Substitutions in a helical minibinder against a bacterial JAB domain protein

The target, a bacterial JAB domain-containing protein: MKDLFDYYEGEQERCGLIIDGAIFETPNVHPDPKEGFEIDAADVVRYIDQIEGIWHTHPGASSVLSGADKAYMEMWPDVSHFIVGLEGITEYKVENGVVLDANHIPR

The starting binder, 82 residues long: QEELLRRKEALAEAREFFRDLIKEMKRELRDIKEEAREKGDDPETYQEALDRFYEEYAELFTNVFAYLLRANEEAEEAEEEQ

Two binder helices lay across the site. There the target presented a helical stretch carrying Ala41, Ala42, Val44, Val45 and Arg46, another carrying Ala71, Tyr72, Glu74 and Met75, and loops with Glu38, Ile48, Asp49, Trp76, Pro77 and Asp78. All structures and binding changes here were computed, and none was measured. Each design made substitutions in the best binder so far, called the reference, and was compared with it.

1. Lys23Arg/Ala58Thr changed a lysine that grazed target Asp78 and an alanine with no steady partner. The calculation favored the design, which became the reference. Arg23 made no lasting contact, but Thr58 packed against target Ala41 and Ala42. The larger threonine probably filled space over these small residues, although its effect was not isolated.

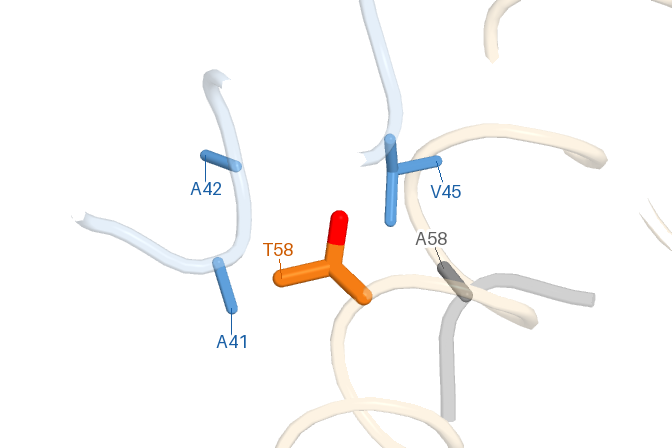
Ala58Thr beside target Ala41, Ala42 and Val45, with the old side chain gray, the new one orange and target residues blue. In every panel, a dashed line is a polar contact in that particular model; the text counts only contacts that most of the models share.

2. In Leu29Glu/Glu76Leu, the leucine had rested on target Asp49, while the glutamate had no stable contact. The predicted effect was strongly negative. Glu29 hydrogen-bonded to the Asp49 backbone but brought two negative charges together, and binder Lys33 lost its salt bridge to that aspartate. Repulsion plausibly contributed, though Leu76, now against target Ala71, may have shared the blame.

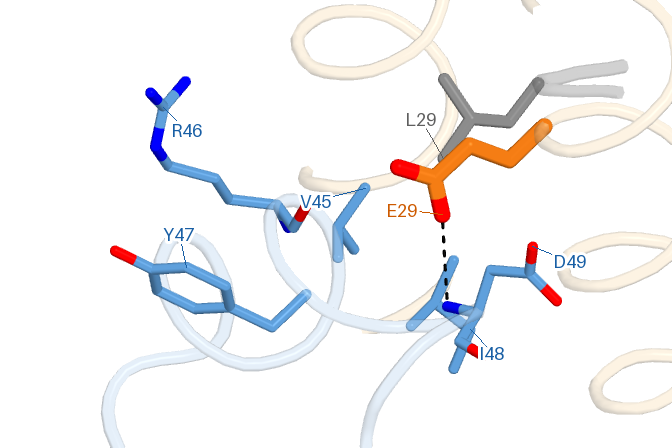
Leu29Glu with the target stretch from Val45 to Asp49.

3. Ile22Gly/Lys26Trp replaced two neighbors of target Ile48, the isoleucine also touching target Trp76. This design scored below the reference. Gly22 hardly reached Ile48, and Trp26 lay against target Asp49 instead. Glycine removes hydrophobic surface and tends to destabilize a helix, and the tryptophan apparently did not compensate.

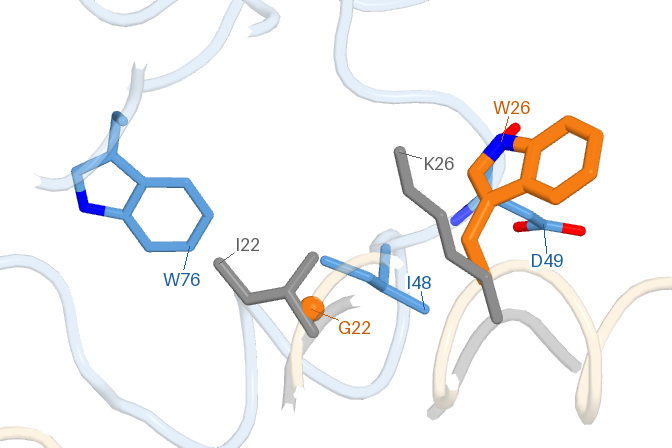
Ile22Gly and Lys26Trp near target Ile48, Asp49 and Trp76.

4. Arg15Tyr/Thr58Ile altered the arginine salt-bridged to target Glu74 and the threonine over target Ala41 and Ala42. It was heavily disfavored by the calculation. The binder could not be placed with confidence, so no new contacts could be read. Losing the charge pair or crowding the alanines might have been responsible.

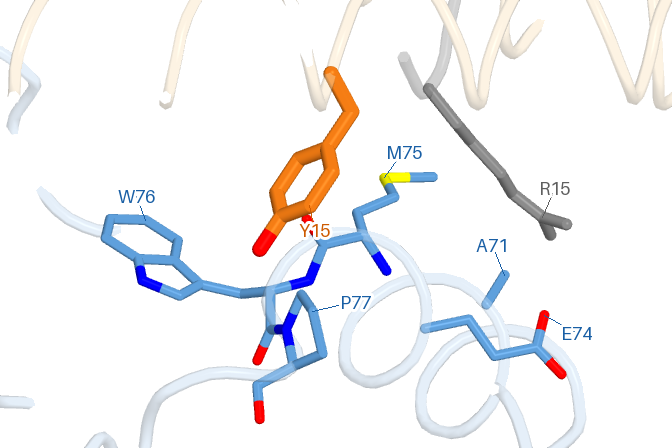
Arg15Tyr laid onto the reference pose, near target Ala71, Glu74, Met75 and Trp76.

5. Arg15Ile/Lys33Asn exchanged the binder's salt-bridge partners for target Glu74 and Asp49, respectively. The result scored far below the reference, again without a reliable binding position. Designs 4 and 5 both lacked Arg15, suggesting that it helped anchor the binder, but each carried a second substitution.

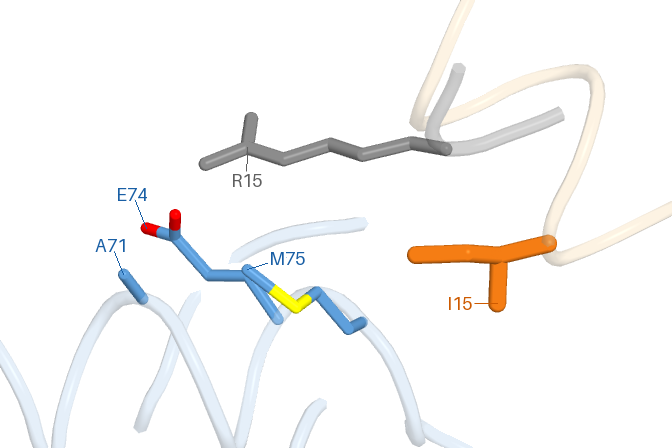
Arg15Ile laid onto the reference pose, beside target Ala71, Glu74 and Met75.

6. Asn72Gly took away a side chain that lay against target Met75. Here the predicted effect was negative. Gly72 only brushed target Ala71, and although nearby binder residues picked up contacts, binder Tyr57 left target Val45. Reduced cover for the methionine and a more flexible helix were both plausible costs.

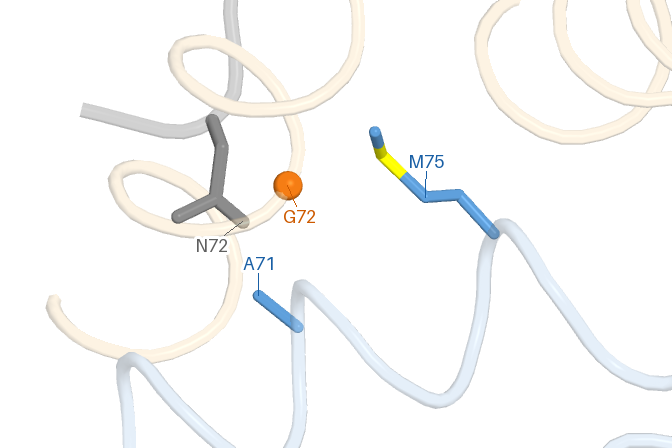
Asn72Gly next to target Ala71 and Met75.

7. Phe65His/Leu68Ile changed residues that leaned on target Tyr72 and Met75, respectively. The design scored about level with the reference, which was retained. His65 formed a hydrogen bond to target Glu38, and both new side chains touched Met75, while binder Thr58 lost contact with the target alanines. Gains and losses may have canceled.

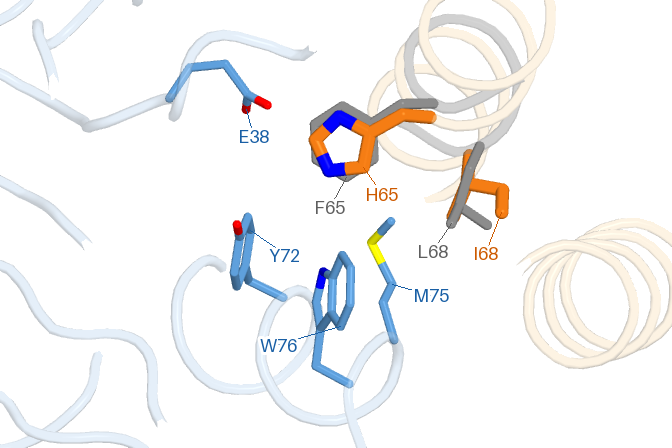
Phe65His and Leu68Ile among target Glu38, Tyr72, Met75 and Trp76.

8. Phe18Leu substituted an aromatic ring that packed against target Trp76. The calculation disfavored it. Leu18 met target Met75 instead, and binder Phe61 also lost touch with Trp76, as well as with target Ala41. The broad phenyl ring probably suited the tryptophan better and supported the packing around it.

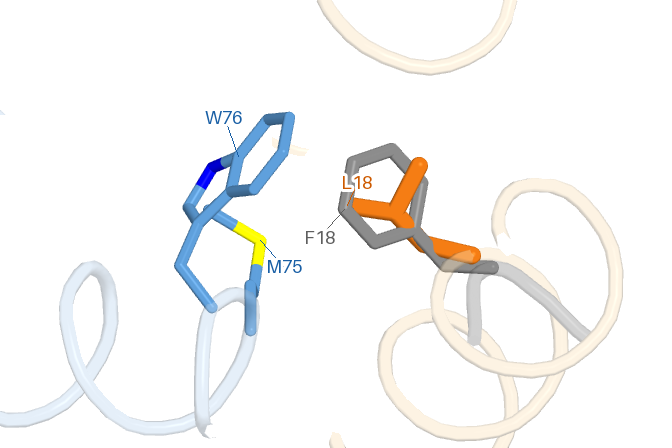
Phe18Leu beside target Met75 and Trp76.

9. In Tyr54Arg/Glu76Leu, the tyrosine had lain along target Arg46, and the glutamate had no regular partner. This pair scored below the reference. Arg54 stayed against Arg46, putting positive charges close together, while Leu76 merely skimmed target Gly67. Repulsion was a likely cost, but Glu76Leu, shared with design 2, could also have mattered.

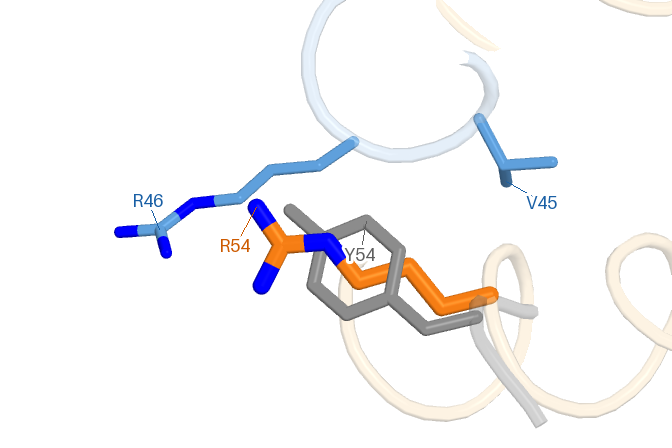
Tyr54Arg near target Val45 and Arg46.

10. Ile22Met/Met25Trp involved an isoleucine touching target Ile48 and Trp76 and a methionine touching target Val45 and Ile48. A large negative effect was predicted. Met22 held Trp76 but lost Ile48, while Trp25 kept both of the methionine's partners. As in design 3, position 22 no longer spanned the two hydrophobic residues, and the bulky tryptophan may have added strain.

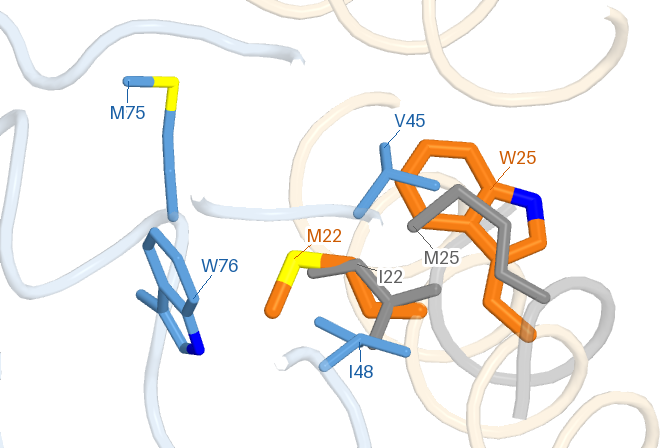
Ile22Met and Met25Trp with target Val45, Ile48, Met75 and Trp76.

11. Phe18Leu/Leu29Tyr combined the substitution from design 8, opposite target Trp76, with a change to the leucine on target Asp49. It was strongly disfavored. Leu18 again shifted to target Met75, and Tyr29 remained on Asp49. Since Phe18Leu alone had cost less, the tyrosine seemed to add a penalty, which its contacts did not explain.

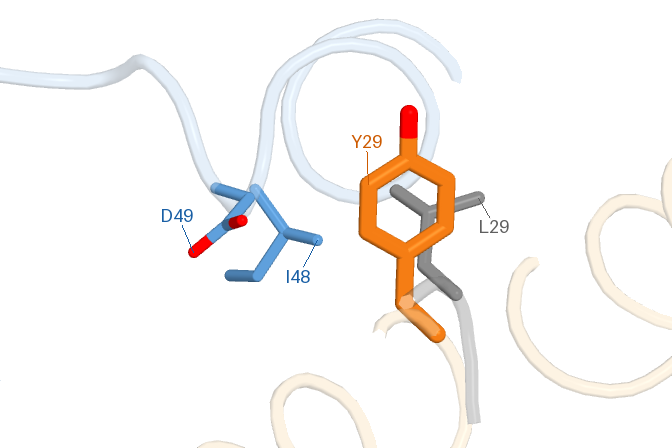
Leu29Tyr next to target Ile48 and Asp49.

12. Phe61His changed a ring nestled among target Ala41, Val44, Val45 and Trp76. It scored far below the reference. The binder shifted on the target, and His61 touched target Met75 in place of its former partners. Histidine was probably too small and polar to hold this hydrophobic patch.

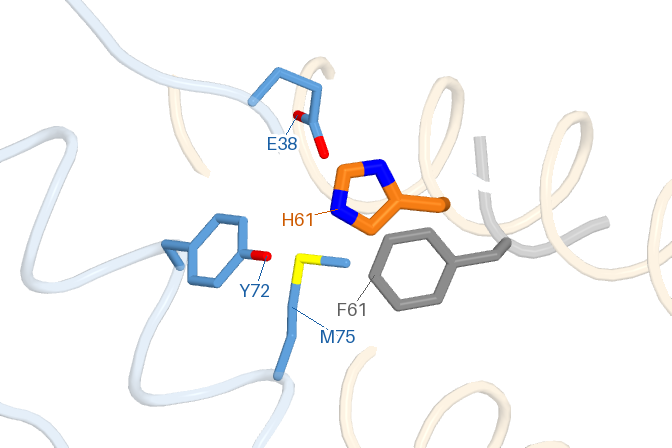
Phe61His with the old binder laid onto the new pose, near target Glu38, Tyr72 and Met75.

13. Tyr54Trp/Leu68Tyr enlarged the side chains facing target Arg46 and Met75, respectively. The predicted effect was sharply negative. Trp54 moved to target Ala42 and Val45, Tyr68 covered target Ala71 and Met75, and they hydrogen-bonded to the backbones of Ala42 and Ala71. However, binder Ile22 lost target Ile48, so the added bulk may have disturbed the fit elsewhere.

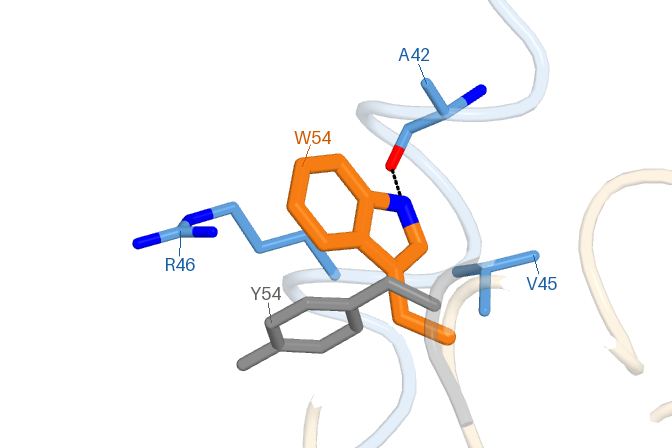
Tyr54Trp beside target Ala42, Val45 and Arg46.

14. Thr58Ser/Leu68Phe replaced the threonine on target Ala41 and Ala42 and the leucine on target Met75. The calculation disfavored this combination. Ser58 made only glancing contacts, Phe68 reached target Ala71 as well as Met75, and binder Phe61 lost target Val45. The missing threonine methyl group offered one explanation, and another large ring at position 68 offered a second.

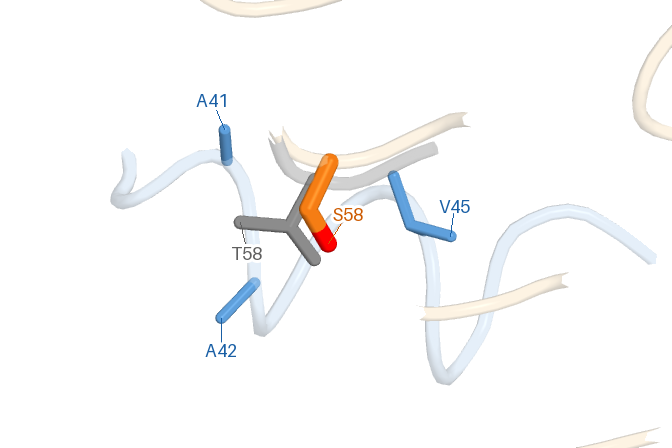
Thr58Ser over target Ala41, Ala42 and Val45.

15. Leu68Ile, this time alone, swapped the leucine against target Met75 for its isomer. The design fell far below the reference in the calculation. Ile68 still touched Met75, while binder Phe61 lost target Val45, which hardly explained so large a change. Isoleucine branches near the backbone and may have fitted the helix poorly. If so, His65 had offset that cost in design 7.

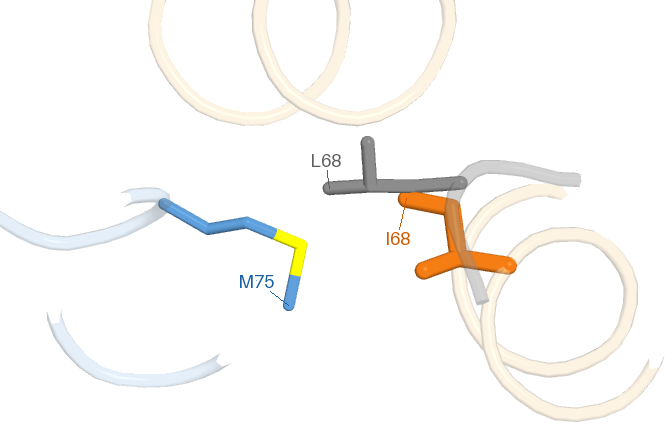
Leu68Ile against target Met75.

16. Phe61Tyr added a hydroxyl to the ring lying among target Ala41, Val44, Val45 and Trp76. It scored above the reference and took its place. Tyr61 kept the same partners, so the contacts did not account for the gain. Unlike histidine, tyrosine retained the six-carbon ring, which presumably preserved the hydrophobic fit.

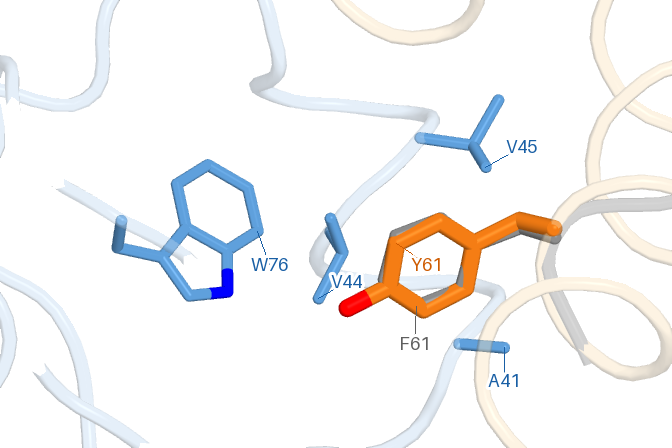
Phe61Tyr among target Ala41, Val44, Val45 and Trp76.

17. Tyr61Phe/Glu76Leu reversed the substitution at that patch and replaced a glutamate that faintly touched target Ala71. The calculation strongly disfavored it. Phe61 lacked the contact with target Trp76, Leu76 settled on target Gly67 and Ala68, and binder Phe53 and Tyr57 left target Val45. The reversal probably explained part of the loss. Glu76Leu had now appeared in three disfavored designs, though never alone.

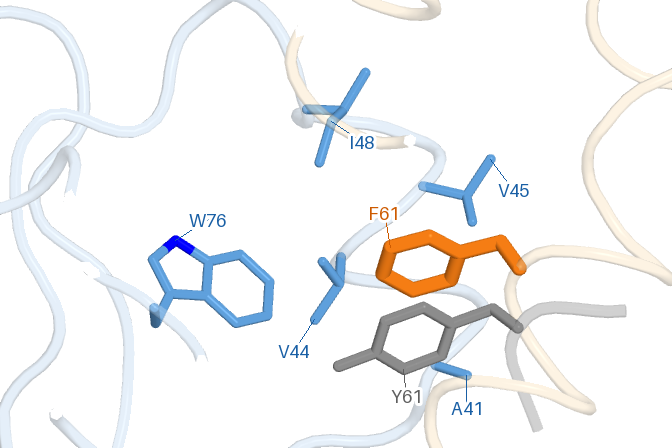
Tyr61Phe with target Ala41, Val44, Val45, Ile48 and Trp76.

18. Leu29Arg/Phe65Tyr changed the leucine on target Asp49 and a phenylalanine touching target Glu38, Tyr72 and Met75. The predicted effect was positive, and this design became the reference. Arg29 packed along target Ile48 and Asp49, Tyr65 kept only Glu38, and binder Arg15 and Arg19 came onto Met75. A positive charge near Asp49 and a polar ring near Glu38 plausibly helped, although no salt bridge or hydrogen bond appeared at either position and their contributions were not separated.

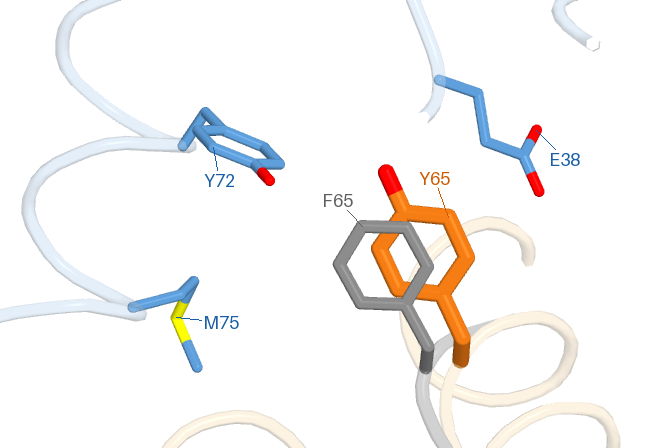
Phe65Tyr near target Glu38, Tyr72 and Met75.

Design 18 was the best overall, carrying Lys23Arg/Leu29Arg/Ala58Thr/Phe61Tyr/Phe65Tyr. It scored far above the starting binder, and its interface was predicted with confidence.

Its sequence: QEELLRRKEALAEAREFFRDLIREMKRERRDIKEEAREKGDDPETYQEALDRFYEEYTELYTNVYAYLLRANEEAEEAEEEQ

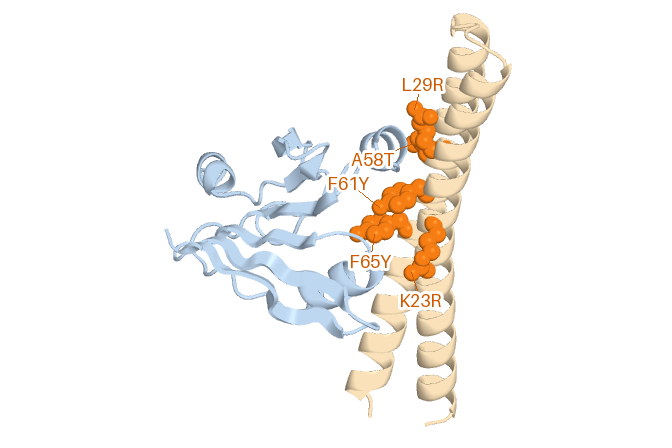
The whole final complex, with the target pale blue, the binder pale orange and the side chains that differ from the start as orange spheres.

Against this target, the predictions favored a well-fitted hydrophobic center. Single substitutions gave the firmest evidence, supporting binder Tyr61 over target Ala41 and Val44, Phe18 against target Trp76, Leu68 against target Met75, and asparagine over glycine at binder position 72. Paired substitutions suggested keeping Ile22 between target Ile48 and Trp76, Thr58 over the target alanines, and Tyr54 along target Arg46.

Around that center, the predictions favored polar and positive groups facing the target's acids. Binder Arg15 paired with Glu74, Arg23 eventually paired with Asp78, Arg29 lay by Asp49, and Tyr65 by Glu38. The features to avoid, by the same calculations, were like charges near target Asp49 or Arg46 and, in the binder, glycine at helical contacts, histidine at 61, isoleucine alone at 68, and probably leucine at 76 or extra bulk at 25, 54 and 68.